# Design review: a minibinder for 6-carboxy-5,6,7,8-tetrahydropterin synthase

The target is bacterial 6-carboxy-5,6,7,8-tetrahydropterin synthase.

Target sequence: MLLRKEFTFDAAHNLVEYHGKCERLHGHTYKLAVTLKGIPDKEGMIIDFCEVSSLVREKVVSKLDHAYLNDIVPQPTAEYIARWVWEQVEEPLRRPNCTLWSVEVWETATSCAVLTAEDFDRA

Starting binder, 64 residues: GEYSEEVLKEYRVDFVVILVKIRRGLEKEFTEEEKKNLKLFRKVMEDMKKENGLSIDEFFFFFN

Folding the sequences together gives this model.
């Protein structure tokens, strides 16, 4: 069973593109989705949504919101932001009955990177 | 009031870019649009300061 919680933050970045060109500093409203896979406990919960919200806000959103992302995530593409987020929340969210399943980072309403637990199995 | 909150929501990304450029000392590189947005941002912050009692320093702390 999957449990999903969504977050937003506003941040700025500039990327160094393939030919070494650095794009101008610009911003996005990012959407972040954190998905856990697990089995409901005796109270019928995989994990408390309030606990997920507190952990992700403390570890991720409070650091990325209104930030210059390049200071936190080198070359902050949606893919590398998703990897950084995974690294921040994977252990704090781990329980005997659930683990981190995916992190989605939406750079626009229609464009996202999805990092899953399966991606680490193929390394 | 509500006008100031609506402007903050509509321009939130534009204001983040302005804040980041200020923190990095890039004010000389503002575009004409960014200069206009900076004036709007300052007005909104002054209006919110009157309503909520926030200083410019408290505002930067809140957004950091």
């Amino acid at each position: 069973m999957l449990l999903r919680k969504e977050f937003t933050f506003d941040a700025a970045h500039n990327l160094v593109e393939y030919h070494g060109k650095c794009e101008r500093l610009h911003g996005h409203t990012y959407k972040l989705a954190v998905t856990l896979k697990g089995i409901p406990d005796k109270e019928g919960m995989i994990i408390d949504f309030c606990e997920v919200s507190s952990l992700v806000r403390e570890k991720v959103v409070s650091k990325l919101d209104h930030a210059y992302l390049n200071d936190i995530v080198p070359q902050p593409t949606a893919e590398y932001i998703a990897r950084w987020v995974w690294e921040q929340v994977e252990e704090p969210l781990r329980r005997p009955n659930c683990t981190l399943w995916s992190v989605e980072v939406w750079e626009t309403a229609t464009s996202c990177a999805v990092l899953t637990a399966e991606d680490f199995d193929r390394a | 009031g509500e006008y100031s909150e609506e402007v903050l929501k509509e321009y939130r990304v534009d204001f983040v870019v302005i804040l980041v450029k200020i923190r990095r000392g890039l004010e000389k590189e503002f575009t004409e649009e960014e200069k206009k947005n900076l004036k709007l941002f300052r007005k909104v912050m002054e209006d919110m300061k009157k309503e909520n009692g926030l200083s410019i320093d408290e505002f930067f702390f809140f957004f950091n």

The target site consists mainly of two strand segments, Asp10–Ala12 and His26–Thr29, with loop residues Arg24, Leu25 and Asp65–Tyr68, and helical Asp71. The binder initially meets it through helix 1, plus Phe63 in helix 3. All structures and binding outcomes here come from computation, not measurement.

Each mutant is built on and compared with the working design, the best binder so far. Substitutions are always in the binder.

## 1. Position 23

The predicted affinity class for p.Arg23Val is compromised. Arg23, in helix 1, only grazes target His66, and the mutant cannot be placed reliably, so the contacts leave the loss unexplained.

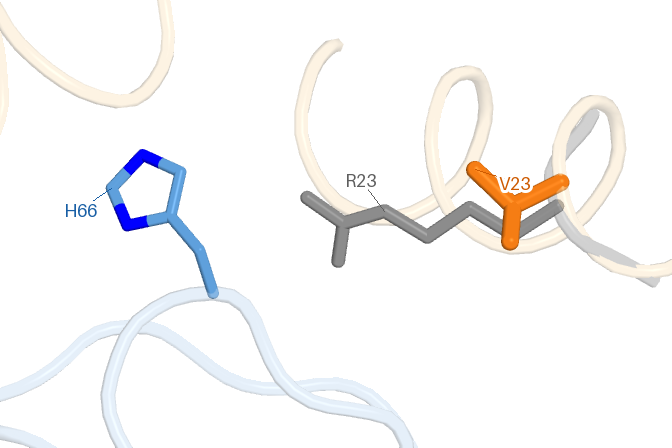
Close-up of p.Arg23Val and target His66, with the old side chain gray, the new orange and the target residue blue. Only one of the repeated predictions is pictured each time, with dashes for its possible hydrogen bonds; the discussion ignores those that don't recur across predictions.

## 2. Positions 19 and 24

If the binder carries p.Leu19Met + p.Arg24Ile, it is expected to bind about as strongly. In helix 1, Met19 rests against target His66, which leucine only brushed. Ile24 still meets target Tyr68 but cannot form arginine's salt bridge to target Asp71, and binder Val17 leaves target Leu25. Gains and losses may cancel; neither substitution is kept.

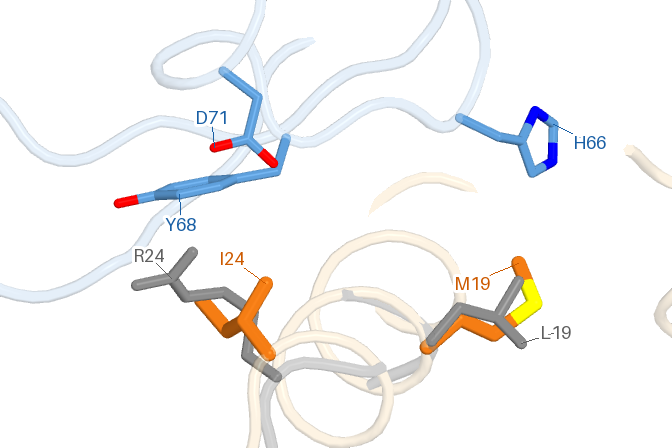
Close-up of p.Leu19Met + p.Arg24Ile with target His66, Tyr68 and Asp71.

## 3. Positions 13 and 17

Modelled binding with p.Val13Ile + p.Val17Lys worsens. These helix 1 valines together cover target Leu25–Thr29. Extra bulk or charge may disturb that fit, but no dependable pose emerges, and neither substitution can be singled out.

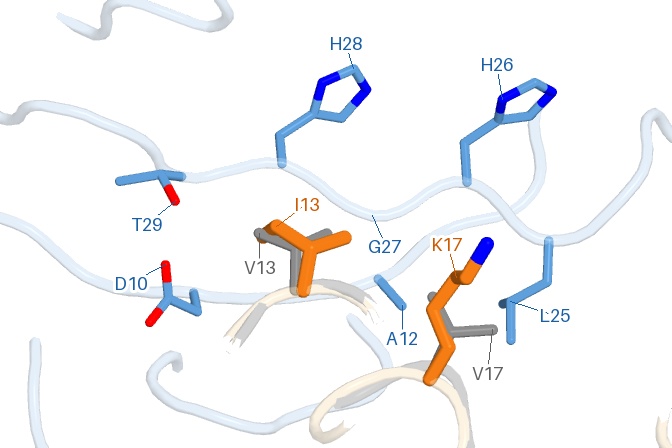
Close-up of p.Val13Ile + p.Val17Lys with target Asp10, Ala12 and Leu25–Thr29.

## 4. Position 61

For p.Phe61Lys, the computed affinity class is essentially unaltered. Neither side chain at this helix 3 position consistently touches the target, which probably explains the tolerance. The starting binder remains the working design.

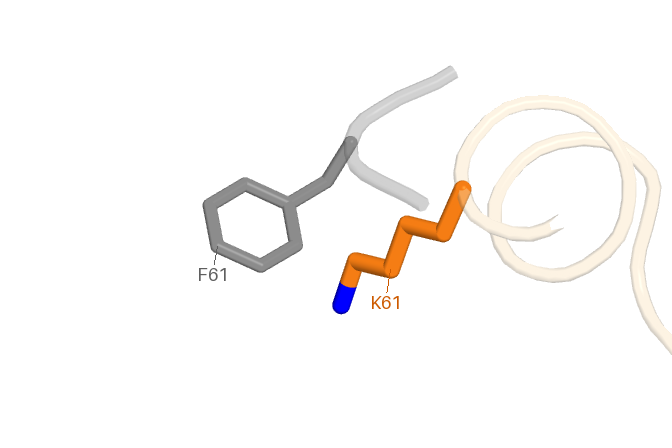
Close-up of p.Phe61Lys, with no target residue near enough to draw.

## 5. Positions 19 and 63

With p.Leu19Tyr + p.Phe63Leu, the binder is predicted to bind more strongly. Tyr19 packs against target His66, while position 63 gives up its contact there. Binder Asp57 now hydrogen-bonds to that histidine, binder Phe60 leans on it, and binder Asn64 hydrogen-bonds to target Thr8.

Aromatic rings and a carboxylate plausibly suit histidine's flat, polar ring, though the credit cannot be divided between the substitutions. Both enter the working design.

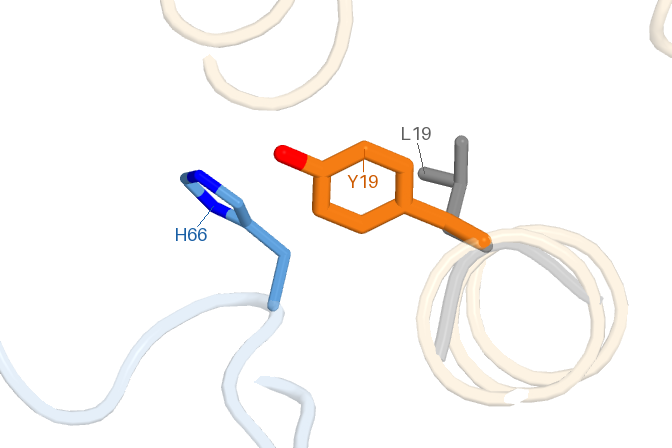
Close-up of p.Leu19Tyr with target His66.

## 6. Positions 19 and 20

Predicted binding with p.Tyr19Phe + p.Val20Leu worsens. Phe19 scarcely reaches target His66. Position 20, in helix 1, keeps target Tyr68 but trades Ala12 and Leu25 for Ala67. The hydrogen bonds from binder Asp57 and Asn64 disappear. Either substitution could be responsible.

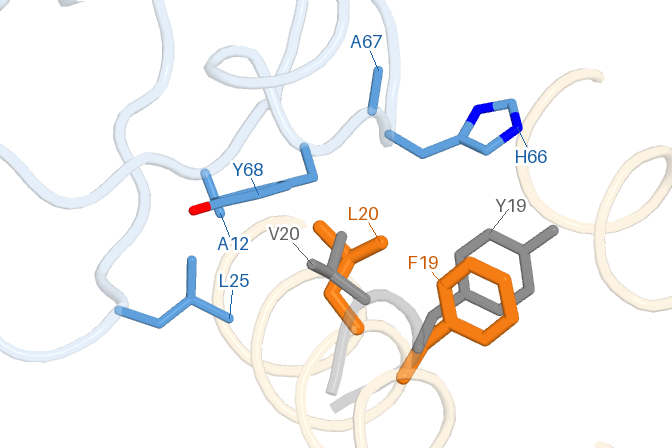
Close-up of p.Tyr19Phe + p.Val20Leu with target Ala12, Leu25 and His66–Tyr68.

## 7. Position 20

The modelled affinity class for p.Val20Ile is compromised. Like leucine, isoleucine shifts from target Ala12 and Leu25 toward Ala67, and the same hydrogen bonds vanish. This nonpolar patch appears sized for valine, so one more carbon may displace the binder.

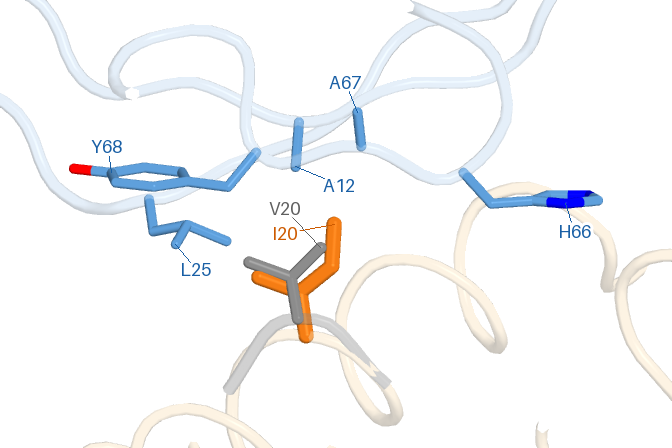
Close-up of p.Val20Ile with target Ala12, Leu25 and His66–Tyr68.

## 8. Position 16

If given p.Val16Leu, the binder is expected to bind far less strongly. Val16, in helix 1, sits against target Asp10, Ala11 and His66, spanning strand and loop. Leucine may be too long for this junction, although the mutant yields no trustworthy structure to inspect.

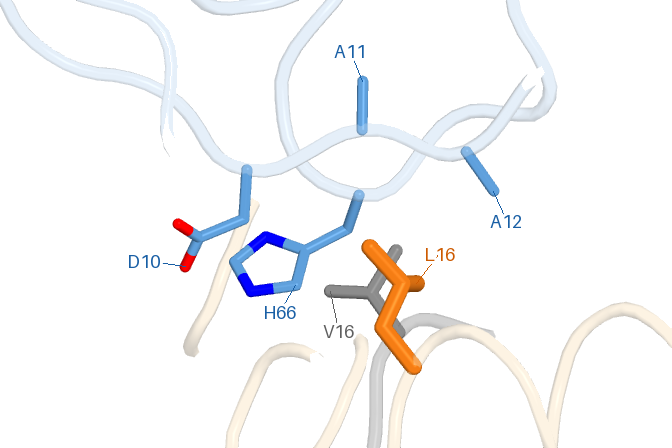
Close-up of p.Val16Leu with target Asp10–Ala12 and His66.

## 9. Position 60

Computed binding with p.Phe60Gln worsens. Glutamine only skims target His66, where phenylalanine packed. Binder Leu63 picks up a contact there, but binder Asp57 and Asn64 lose their hydrogen bonds. The aromatic ring probably helps seat helix 3.

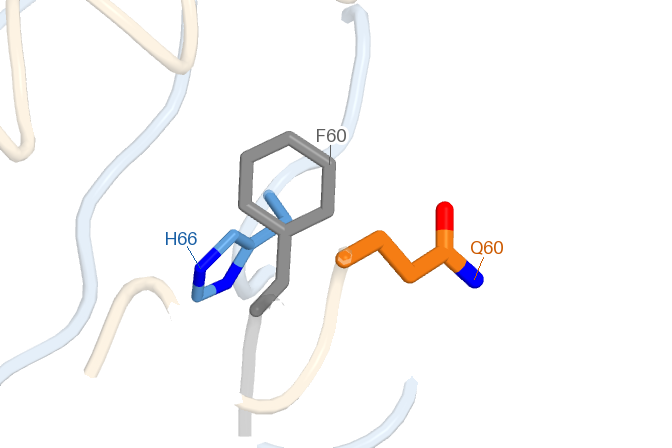
Close-up of p.Phe60Gln with target His66, the old binder overlaid on the new pose.

## 10. Positions 13 and 16

For p.Val13Leu + p.Val16Leu, the predicted affinity class is compromised. Leu13 retains target Asp10, Gly27 and His28 but drops Thr29. Leu16 reaches target Ala12 as binder Val20 loses it, and binder Asp57 and Asn64 again lose their hydrogen bonds. The added contact seems to come at the expense of others.

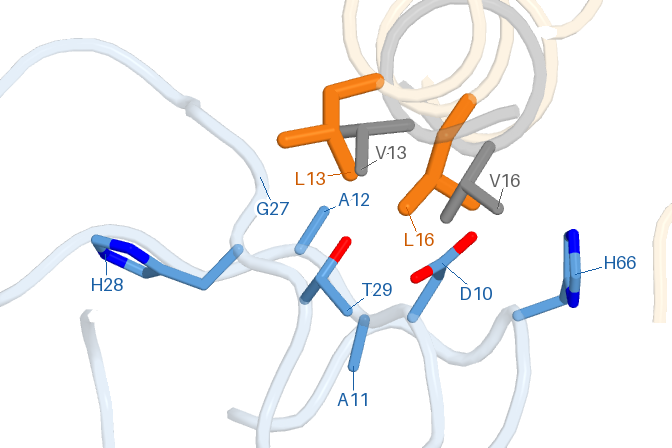
Close-up of p.Val13Leu + p.Val16Leu with target Asp10–Ala12, Gly27–Thr29 and His66.

## 11. Positions 13 and 21

Carrying p.Val13Asp + p.Lys21Met, the binder is predicted to bind less strongly. Asp13 hydrogen-bonds to target Thr29, including its backbone, but brings a negative charge beside target Asp10. Met21, in helix 1, keeps lysine's contact with target Leu25. Repulsion may outweigh the new bonds, even with binder Glu29 and Glu34 now engaging target Arg24, but the substitutions' effects are not separated.

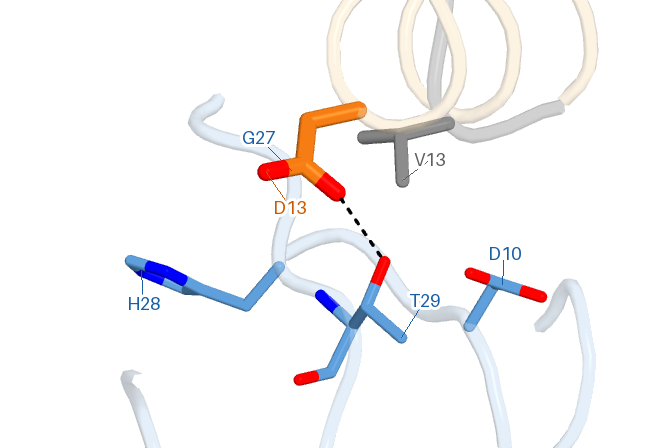
Close-up of p.Val13Asp with target Asp10 and Gly27–Thr29.

## 12. Position 13

Modelled binding with p.Val13Leu improves greatly. Leucine lies against target Asp10, Gly27 and His28, releasing Thr29, and binder Arg12 gains a salt bridge to target Asp65. Meanwhile, binder Val17 eases off target His26, and binder Arg24 loses its bridge to target Asp71.

Leucine's longer reach may settle helix 1 so that its Arg12 can pair with both target Asp10 and Asp65. The result also implicates Leu16 in mutant 10's decline. Leu13 joins the working design.

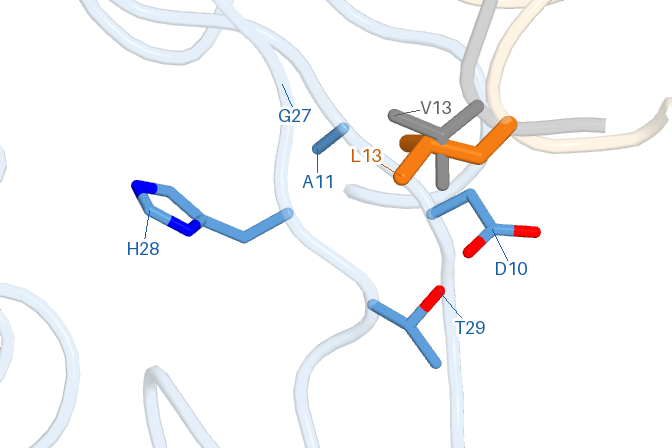
Close-up of p.Val13Leu with target Asp10, Ala11 and Gly27–Thr29.

## 13. Position 19

The computed affinity class for p.Tyr19Phe is severely compromised. Only a hydroxyl is removed, and the ring still meets target His66. Yet binder Asp57 loses its hydrogen bond to that histidine, and binder Arg12 its bridge to target Asp65. The hydroxyl may support this arrangement, though no direct target bond accounts for its value.

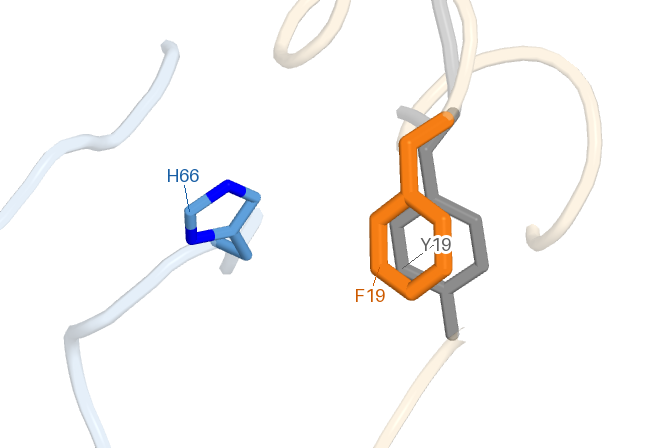
Close-up of p.Tyr19Phe with target His66.

## 14. Positions 13 and 17

If the binder takes p.Leu13Phe + p.Val17Ser, it is expected to bind far less strongly. Leu13 fits against target Asp10, Gly27 and His28, while Val17 only brushes target Leu25–Gly27. A rigid ring might crowd the strands, or serine might weaken the helix; the pose is too uncertain to say.

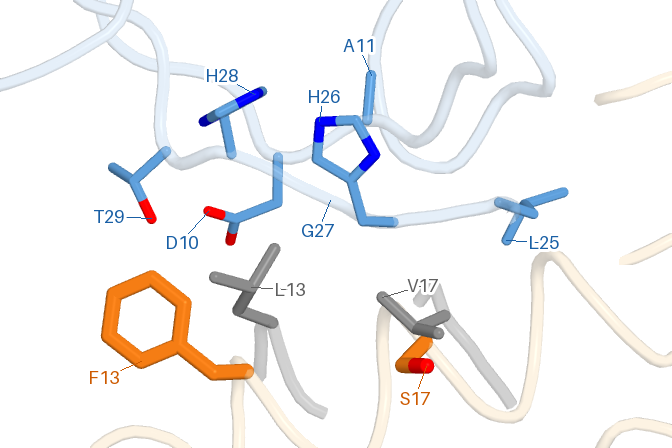
Close-up of p.Leu13Phe + p.Val17Ser overlaid on the earlier pose, with target Asp10, Ala11 and Leu25–Thr29.

## 15. Positions 16 and 24

Predicted binding with p.Val16Leu + p.Arg24Lys worsens sharply. Lys24 keeps target Tyr68 and restores the bridge to target Asp71. However, Leu16 again takes target Ala12 from binder Val20, while binder Tyr19 and Arg12 lose target His66 and Asp65, respectively. This fits the earlier signs of crowding at position 16, though lysine may contribute.

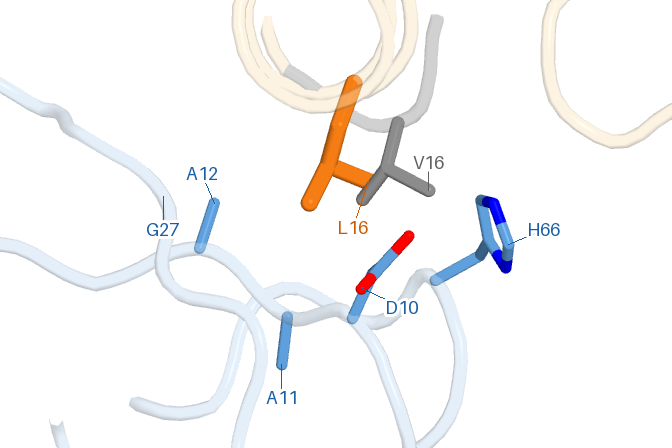
Close-up of p.Val16Leu with target Asp10–Ala12, Gly27 and His66.

## 16. Positions 12 and 16

For p.Arg12Ile + p.Val16Lys, the modelled affinity class is severely compromised. No reliable placement is found. Isoleucine cannot reproduce arginine's salt bridges to target Asp10 and Asp65, and lysine puts a long, charged chain in valine's place against target Asp10, Ala11 and His66. Either could be costly.

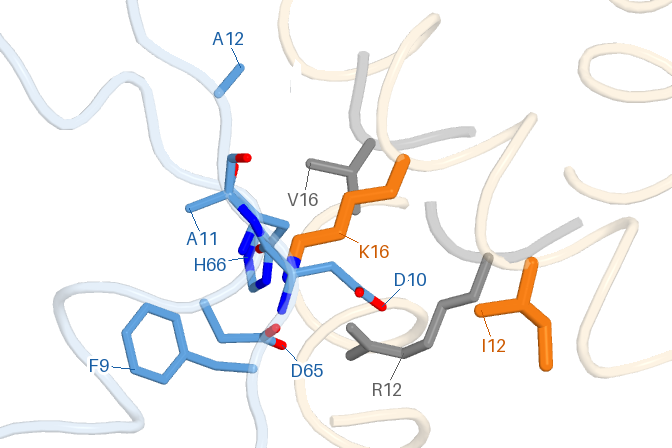
Close-up of p.Arg12Ile + p.Val16Lys overlaid on the earlier pose, with target Phe9–Ala12, Asp65 and His66.

## 17. Position 57

With p.Asp57Ser, the binder is predicted to bind far less strongly. Aspartate both touches and hydrogen-bonds to target His66, whereas serine makes no lasting target contact. Binder Arg12 also loses target Asp65. The carboxylate's reach and charge probably help anchor helix 3 to this loop.

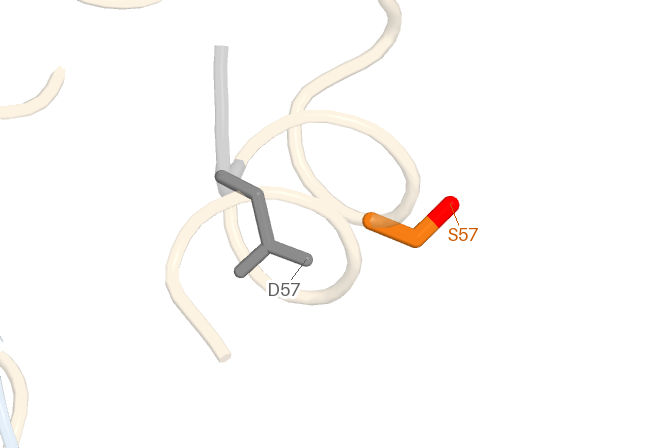
Close-up of p.Asp57Ser, the old binder overlaid on the new pose, with no target residue near enough to draw.

## 18. Position 13

Computed binding with p.Leu13Asn worsens sharply. Asparagine keeps target Gly27 and His28 and hydrogen-bonds to Thr29, but leaves Asp10. Binder Arg12 and Asp57 lose their bonds to target Asp65 and His66. Since asparagine is neutral, like-charge repulsion cannot explain this; nonpolar packing appears more valuable here than hydrogen bonding.

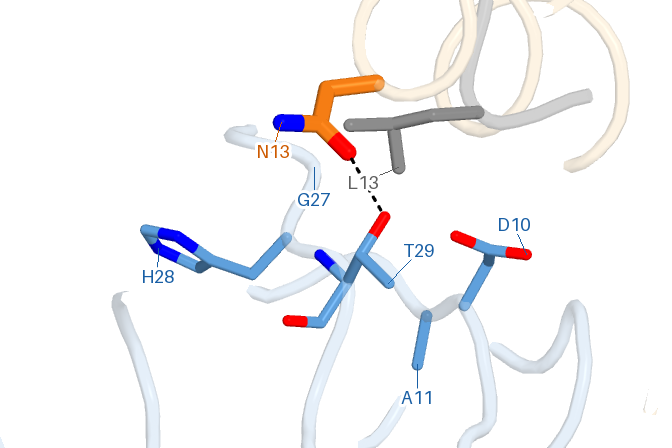
Close-up of p.Leu13Asn with target Asp10, Ala11 and Gly27–Thr29.

## 19. Positions 38 and 62

The predicted affinity class for p.Leu38Asp + p.Phe62Tyr is severely compromised. These positions, in helices 2 and 3, lack persistent target contacts before and after, yet binder Arg12 and Asp57 lose their bonds to target Asp65 and His66. Direct contacts offer no explanation; a charge replacing leucine may disturb the binder's own fold.

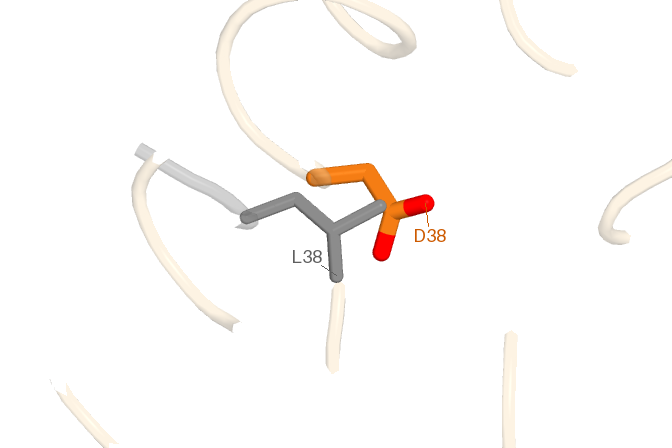
Close-up of p.Leu38Asp, with no target residue near enough to draw.

## What this target wants

The best design is mutant 12, which carries p.Val13Leu + p.Leu19Tyr + p.Phe63Leu and is predicted to bind far better than the starting binder.

Final sequence: GEYSEEVLKEYRLDFVVIYVKIRRGLEKEFTEEEKKNLKLFRKVMEDMKKENGLSIDEFFFFLN

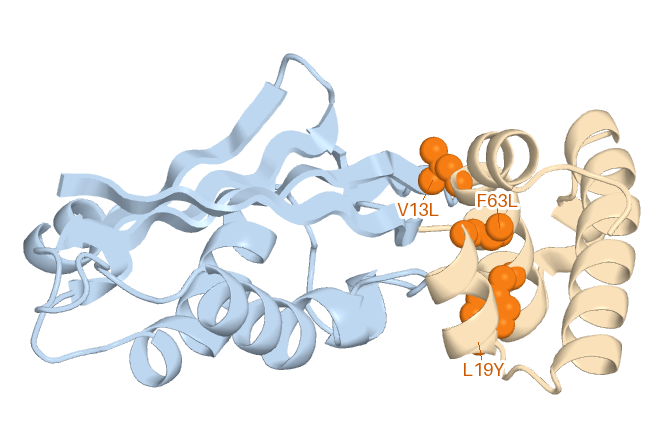
The whole final complex, target pale blue and binder pale orange, with side chains that differ from the start as orange spheres.

The predictions favor closely sized nonpolar side chains along binder helix 1: leucine at 13 against the target strands, and valines at 16 and 20. They also favor arginine at 12, bridging target Asp10 and Asp65. Target His66 is best surrounded by binder Tyr19, hydroxyl included, the carboxylate of Asp57 and the ring of Phe60. Binder Lys21 and Arg24 add packing against target Leu25 and Tyr68, while a salt bridge to target Asp71 seems dispensable.

The predictions argue against enlarging binder positions 16 or 20, making 13 polar, shortening Asp57 or replacing Phe60 with glutamine. Positions with little target contact also call for care: 61 tolerates lysine, but valine at 23 and the paired substitutions at 38 and 62 weaken modelled binding.